The starting design is a 90-residue minibinder that lays two helices against a mostly helical patch of a bacterial antibiotic biosynthesis monooxygenase.

Target sequence: MWITVFRNRLRTDAAADYGDVASRMKALAQRMPGYIGFKTFSADDGERVSLVEFDSLEALLAWKNHPEHRAAQERGRQAYYSEYSVQSAEIARDYRFSLDPQQPASSAIRSGD

Starting design: GGERSMRELLRMMQNVSNIMDYIEEIIAMLERQLDAEEAAAAASGSSRRSRRRMRRLRRRIRRAKRILEELNAEFQELMAEYREAKRRSQ

Predicted complex (target, then binder):
Amino acid sequence: MWITVFRNRLRTDAAADYGDVASRMKALAQRMPGYIGFKTFSADDGERVSLVEFDSLEALLAWKNHPEHRAAQERGRQAYYSEYSVQSAEIARDYRFSLDPQQPASSAIRSGD
Amino acid sequence: GGERSMRELLRMMQNVSNIMDYIEEIIAMLERQLDAEEAAAAASGSSRRSRRRMRRLRRRIRRAKRILEELNAEFQELMAEYREAKRRSQ
């Protein structure tokens, strides 16, 4: 299992189409073969992080280099983000706890054993 | 075997994708430099030296974009080879 960690800060003057583009990129990821999960968190200081999970390196690379996704990344540099970073890694360990095993919590991280 | 070949193809794809990221960062940097030079020329008139710098920046950007297009084509070829190898392993 592979995870991409996208950390970012929005510009104070971020272009108004950000929400629509972000929604389209989430939908694109969900259609990629090997898609597992996509969740975004916001920190108290305004930093945001998106965790995007795939079952294989092939799936992650297909997502990373999809023409629509690369165009969205370019627009992000031009119009949305004041800063960002992208880290991709294979998951070496994955622990899961659920109070109710029949309704497991959504996970941004899974083991790649 | 097919898994060994698939593993090599994945490494090549990852490498090409990382190089593409680097080229995109260079393009973004050059475009910022060009925008700054154009803004300065618009504000105070352009000099011969300033026009020469702008022409050089535009040439560098075009070259970097062509390199990026070639890398993307290579990535797509590698992905196609990987998927064919995967189909053969089924």

On the binder's first helix, Leu10 and Gln14 rest against target Leu57, while Asp21 and Glu24 form salt bridges with the basic patch of target Lys64, Arg70 and Arg77. On the second, Phe75 lies against target Leu61 and Asn65, and Met79, Tyr82, Arg83 and Lys86 gather around target Glu58.

All structures and outcomes here are computed predictions, with no experimental check. Each candidate makes changes to the parent sequence, the best design up to that point, and is compared with it.

## Candidate 1: L10F, F75Y

Binder Leu10 sits against target Leu57 and Glu58, and binder Phe75 against target Leu61 and Asn65. With both enlarged, the modelled interface deteriorates sharply. Phe10 also reaches target Leu61, and Tyr75 hydrogen-bonds to that leucine's backbone, but binder Gln14, Met79 and Arg83 lose contacts. The extra bulk may disturb how the helices sit.

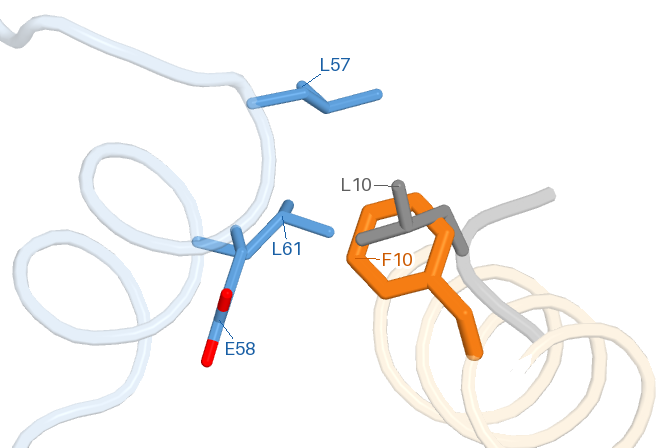
L10F beside target Leu57, Glu58 and Leu61, with the old side chain in gray, the new one in orange and target residues in blue. Each close-up shows one of several predicted models, with close polar atoms joined by dashes; the text follows the consensus of the predictions, so the two can differ.

## Candidate 2: D21S, Y82V

Binder Asp21 forms salt bridges with target Lys64 and Arg70, and binder Tyr82 leans on target Glu58. The smaller replacements are predicted to be tolerated, without gain, so the parent sequence stays. Ser21 hydrogen-bonds to Lys64 and Val82 still meets Glu58, suggesting that neither the charge nor the ring is essential.

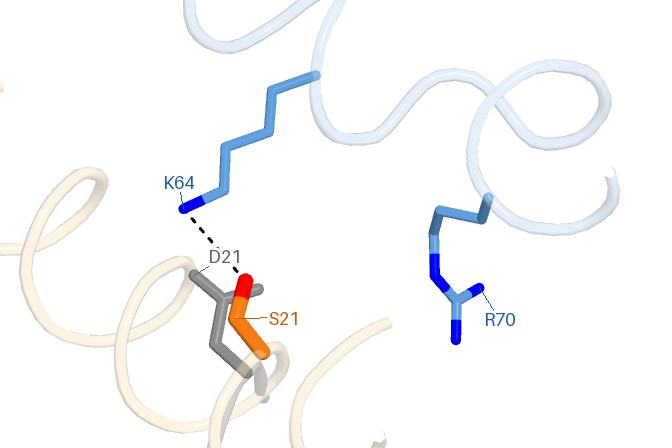
D21S with target Lys64 and Arg70.

## Candidate 3: S17Q, R83I

Binder Ser17 hydrogen-bonds to target Lys64 and Asn65, while binder Arg83 pairs with target Glu58. This candidate underperforms in silico. Gln17 keeps the bond to Asn65 and lies against target Leu61 and Lys64, but Ile83 has no lasting contact. Despite new salt bridges elsewhere, losing the one to Glu58 may be costly, or glutamine may be too long.

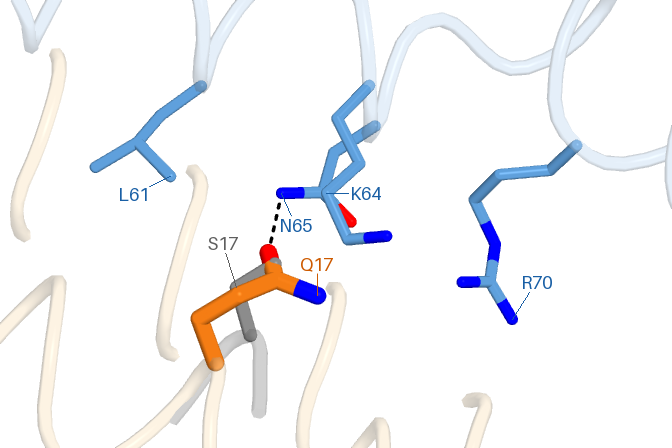
S17Q among target Leu61, Lys64, Asn65 and Arg70.

## Candidate 4: L10H, D21F

These changes replace the binder leucine touching target Leu57 and Glu58 and the aspartate pairing with target Lys64 and Arg70. The predicted effect is strongly negative. His10 retains only Leu57, and Phe21 just grazes target Arg77 and Tyr84. A more polar group in a hydrophobic contact and a ring unable to pair with lysine could both contribute.

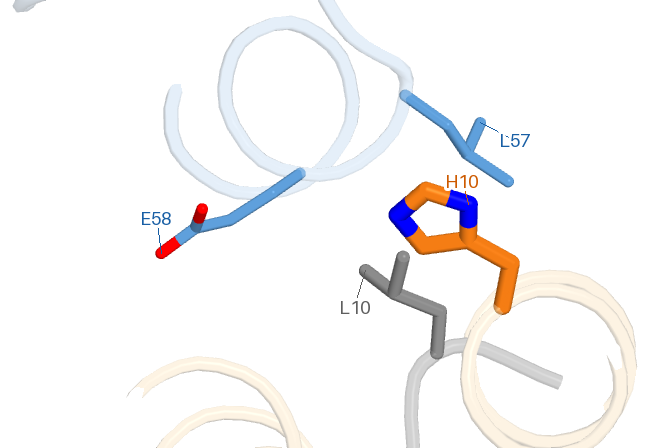
L10H next to target Leu57 and Glu58.

## Candidate 5: E24D, Y82L

Binder Glu24 bridges target Arg70 and Arg77, and binder Tyr82 rests on target Glu58. The modelled interface is about as good as before, and neither change is kept. The shorter Asp24 pairs with Arg70 alone, while Leu82 maintains contact with Glu58. Preserving the acid and the packing appears sufficient.

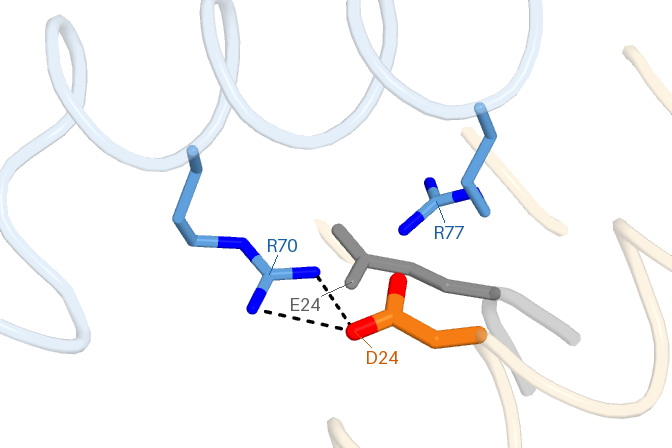
E24D with target Arg70 and Arg77.

## Candidate 6: F75L, Y82H

Both changes affect aromatic residues on the binder's second helix: Phe75, against target Leu61 and Asn65, and Tyr82, against target Glu58. The pair is predicted to be damaging. His82 adds a hydrogen bond to Glu58, but Leu75 no longer reaches Leu61, and binder Arg83 loses its salt bridge. Poorer coverage of target Leu61 is a plausible cause.

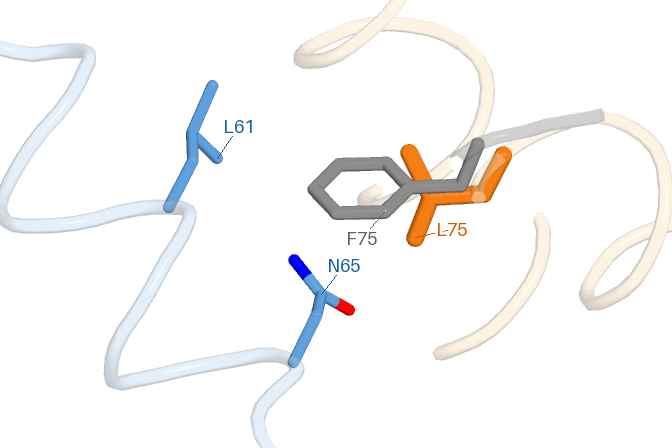
F75L beside target Leu61 and Asn65.

## Candidate 7: S17T, K65Q

Binder Ser17 hydrogen-bonds to target Lys64 and Asn65, whereas binder Lys65 has no stable partner. The modelled interface improves, and this candidate becomes the parent sequence. Thr17 keeps the bond to target Asn65 and nestles against Leu61 and Lys64, while binder Gln65 hydrogen-bonds to target Glu74. Threonine probably adds packing without glutamine's length, though either change could account for the gain.

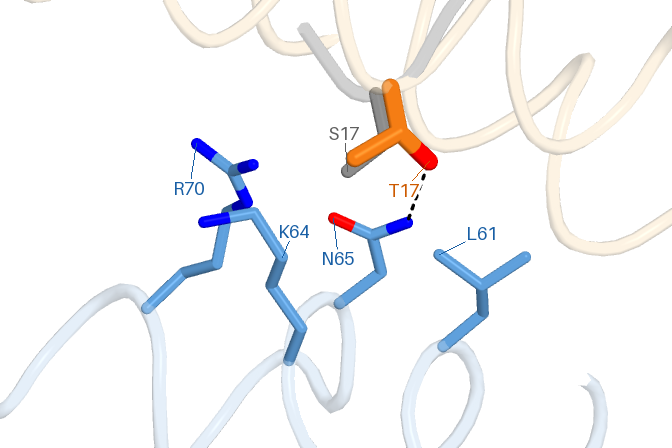
S17T among target Leu61, Lys64, Asn65 and Arg70.

## Candidate 8: E31P, L68I, F75S

In the parent sequence, Glu31 pairs with target Arg77 and hydrogen-bonds to Gln78, close to the like-charged Glu74. Binder Leu68 has no steady contact, and Phe75 covers target Leu61 and Asn65. The predicted effect is negative. Pro31 only brushes Gln78, Ile68 gains nothing, and Ser75 hydrogen-bonds to Asn65 but leaves Leu61. Lost contacts and proline's tendency to distort helices are likely costs.

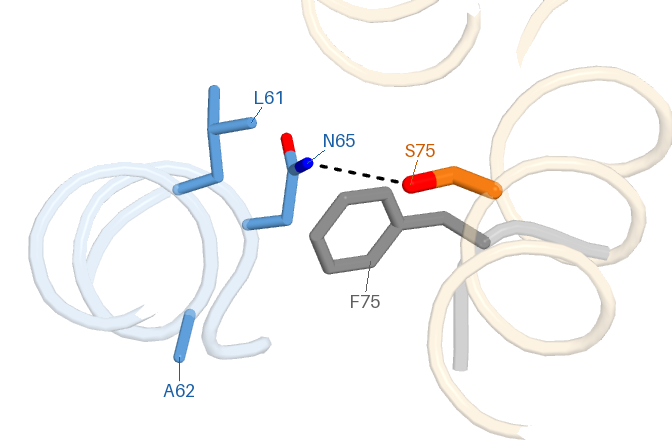
F75S with target Leu61, Ala62 and Asn65.

## Candidate 9: L10G, M13N

Binder Leu10 lies against target Leu57 and Glu58, and nearby Met13 only skims target Leu61. The candidate underperforms its parent sequence in silico. Gly10 makes just glancing contact with Leu57 and Leu61, and Asn13 remains marginal. Removing the leucine side chain probably leaves a gap, and both new residues are poorer helix formers.

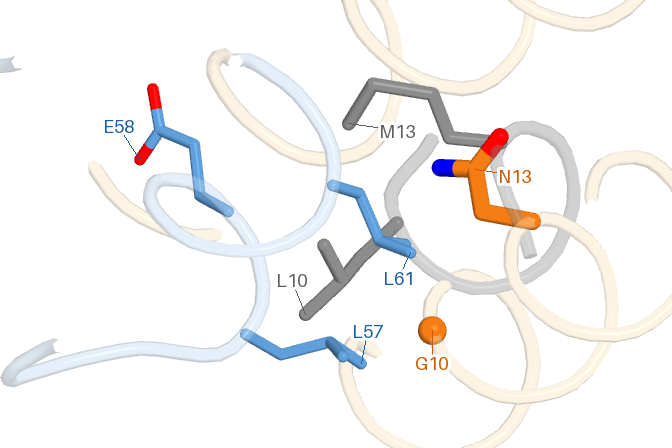
L10G and M13N near target Leu57, Glu58 and Leu61.

## Candidate 10: L10P, E31F, F75M

Binder Leu10 contacts target Leu57 and Glu58, Glu31 bonds with target Arg77 and Gln78, and Phe75 contacts target Leu61 and Asn65. Changing all three is predicted to be severely damaging. Pro10 hardly meets Leu57, Phe31 only grazes target Glu74 and Gln78, and Met75 keeps Asn65 alone. Each site loses contact and proline may bend the helix, so no single cause stands out.

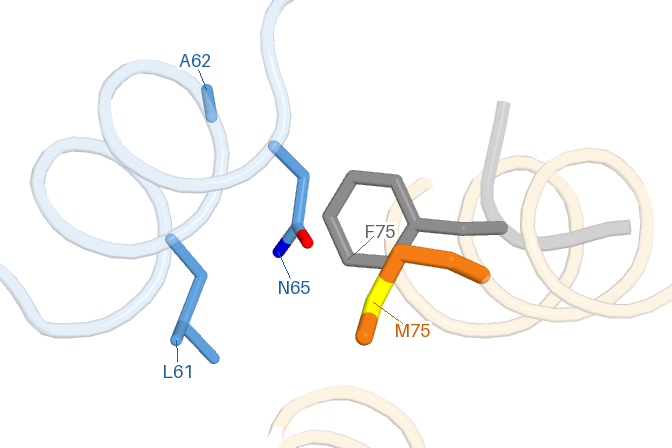
F75M with target Leu61, Ala62 and Asn65.

## Candidate 11: E24D, E25Q

In this parent sequence, binder Glu24 pairs with target Arg70, and Glu25 has no regular target contact. The candidate outperforms it in silico, and both changes are carried forward. Asp24 keeps the salt bridge and Gln25 stays uninvolved. Binder Asp21 loses its pairing with Arg70, while Glu31 no longer sits close to target Glu74. Reduced repulsion may help, but the contacts do not clearly explain the gain.

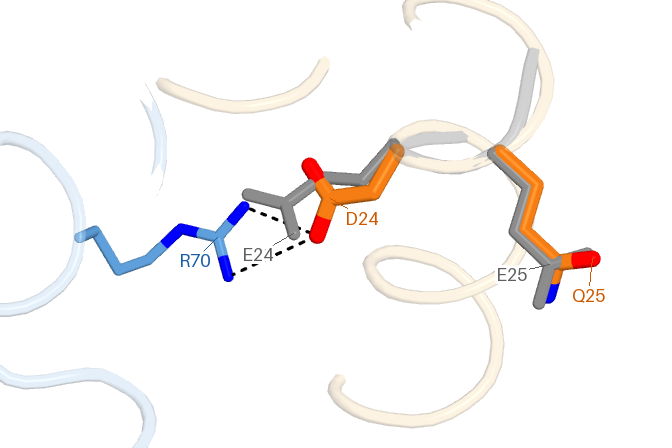
E24D and E25Q near target Arg70.

## Candidate 12: E31Y, D35H, Y82F

Binder Glu31 rests on and pairs with target Arg77 and hydrogen-bonds to Gln78. Binder Asp35 has no steady partner, and Tyr82 both touches and hydrogen-bonds to target Glu58. The predicted effect is positive, making this the new parent sequence.

Tyr31 spreads across target Glu74, Arg77 and Gln78 and hydrogen-bonds to Glu74, a bond phenylalanine cannot offer. His35 brushes target Arg11, Phe82 stays on Glu58, and binder Asp24 gains a salt bridge with Arg77. The tyrosine's broad contact is a plausible source of the benefit, although it is not tested alone.

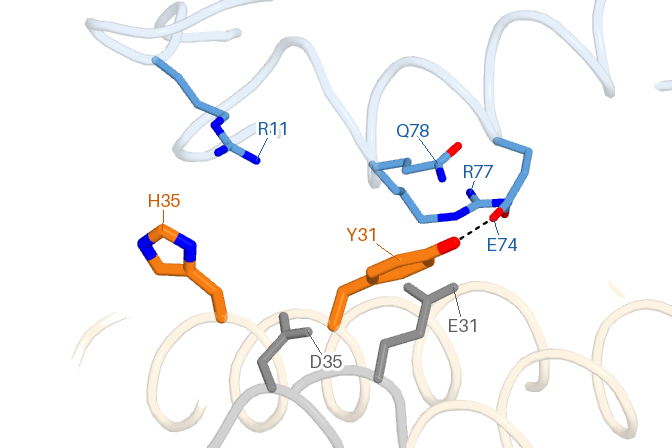
E31Y and D35H with target Arg11, Glu74, Arg77 and Gln78.

## Candidate 13: L68E, N72T, F75Y

Binder Leu68 grazes target Arg70, Asn72 hydrogen-bonds to the backbone of target Asn65, and Phe75 covers target Leu61 and Asn65. The modelled interface deteriorates. Glu68 pairs with Arg70 but brings its charge near target Glu74, and Thr72 loses the backbone bond. Tyr75 adds bonds to the backbone of target Leu61 and Ala62, which apparently do not make up for these costs or may themselves alter the fit.

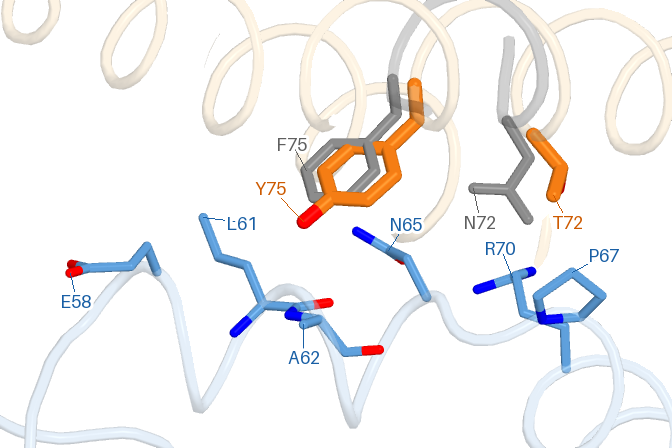
F75Y and N72T with target Leu61, Ala62, Asn65, Pro67 and Arg70.

## Candidate 14: L10H, D24W

Binder Leu10 rests on target Leu57 and Glu58, while Asp24 bridges target Arg70 and Arg77. This candidate underperforms by a wide margin in silico. His10 touches Leu57 and hydrogen-bonds to Glu58. Trp24 lies against both arginines and target Glu74 but forms no salt bridges, and binder Tyr31 loses its hold on Glu74. The indole may crowd its neighbours, though L10H also appears in an earlier large decline.

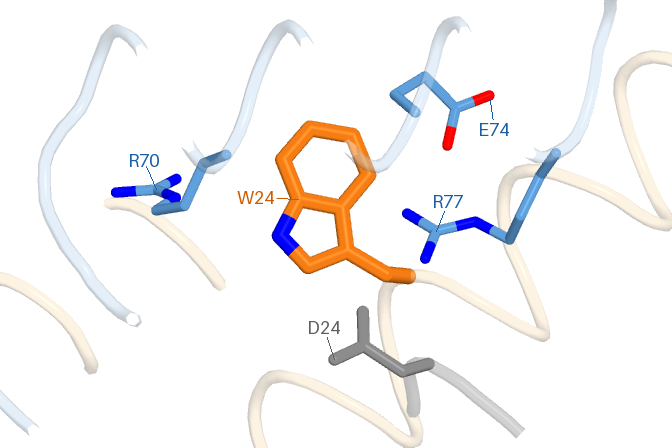
D24W among target Arg70, Glu74 and Arg77.

## Candidate 15: L68F, R83K

Both binder residues are peripheral in the parent sequence, with Leu68 skimming target Arg70 and Arg83 skimming target Ala62. Their replacement is predicted to be damaging. Phe68 settles against Arg70, and Lys83 makes no lasting contact. Binder Met20 loses its packing on Arg70, as does binder Gln65 on target Glu74, so the new ring may be displacing useful contacts.

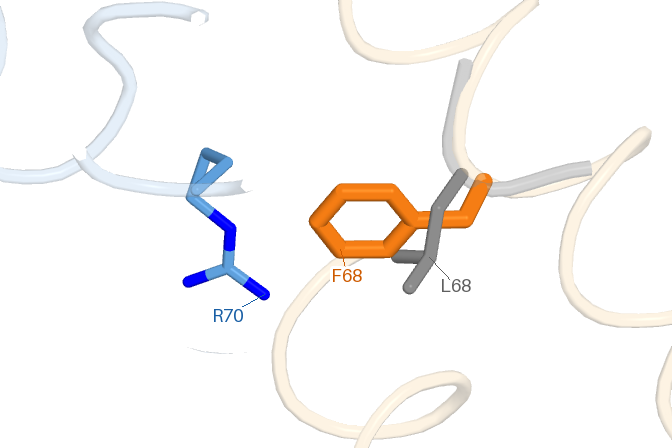
L68F beside target Arg70.

## Candidate 16: A28R, Q65R, F75N

Binder Ala28 lightly touches target Arg77 and Tyr84, binder Gln65 rests on and hydrogen-bonds to target Glu74, and binder Phe75 covers target Leu61 and Asn65. The modelled interface deteriorates greatly. Arg28 stays marginal and Arg65 forms a salt bridge with Glu74, while Asn75 loses Leu61 and scarcely meets target Asn65. Losing the ring probably matters, and added positive charge near target Arg77 may compound it.

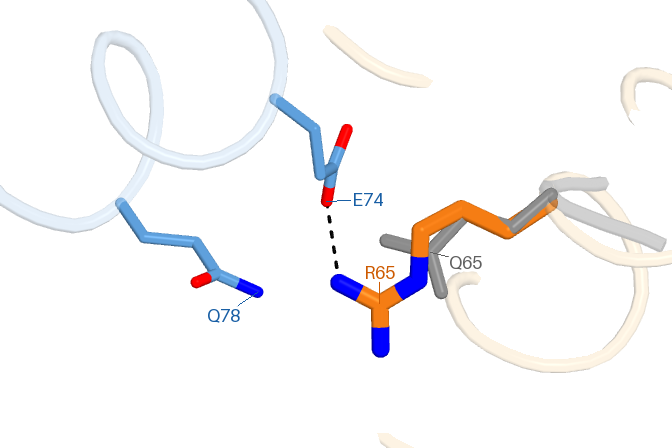
Q65R with target Glu74 and Gln78.

## Candidate 17: I61H, M79Y

Binder Ile61 only brushes target Glu74, and binder Met79 sits against target Ala62. The predicted effect is neutral, so the parent sequence is retained. His61 gains a hydrogen bond to Glu74, and Tyr79 keeps the contact with Ala62. The extra bond may add little because binder Tyr31 and Gln65 already engage that glutamate.

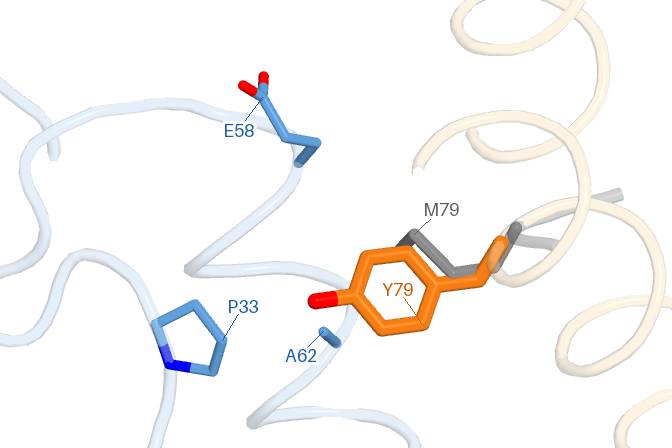
M79Y near target Pro33, Glu58 and Ala62.

## The resulting design

Candidate 12 is the best overall, carrying S17T, E24D, E25Q, E31Y, D35H, K65Q and Y82F. It far outperforms the starting design in silico, and its interface is predicted with confidence.

Final sequence: GGERSMRELLRMMQNVTNIMDYIDQIIAMLYRQLHAEEAAAAASGSSRRSRRRMRRLRRRIRRAQRILEELNAEFQELMAEFREAKRRSQ

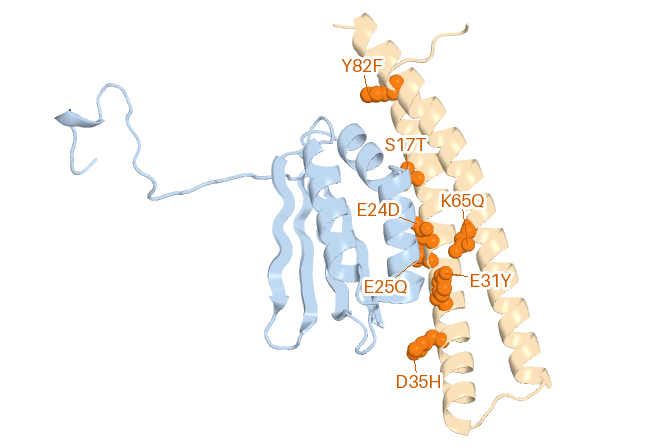
The whole final complex, with the target in pale blue, the binder in pale orange and side chains that differ from the start as orange spheres.

## What this target wants

The predictions favor hydrophobic coverage of target Leu57 and Leu61 by binder Leu10 and Phe75. Every candidate replacing either residue underperforms, although each also carries other changes. Between them, threonine at binder position 17 combines compact packing with a hydrogen bond to target Asn65, whose backbone also bonds to binder Asn72 and Gln76.

For target Arg70 and Arg77, the models favor an acid at binder position 24, with aspartate in the best design. Binder Asp21 pairs with target Lys64, though serine is tolerated there. Around target Glu74, the best design uses uncharged hydrogen-bond donors that also pack, namely binder Tyr31 and Gln65. Near target Glu58 there is more freedom: binder position 82 accepts valine, leucine, tyrosine or phenylalanine, while Lys86 supplies a salt bridge.

The predictions argue against proline or glycine in the first helix, bulky rings in place of the acids at binder positions 21 and 24, and extra bulk or negative charge at position 68. They also discourage giving up established packing for a new hydrogen bond or salt bridge, since several candidates gain such bonds and still fare worse.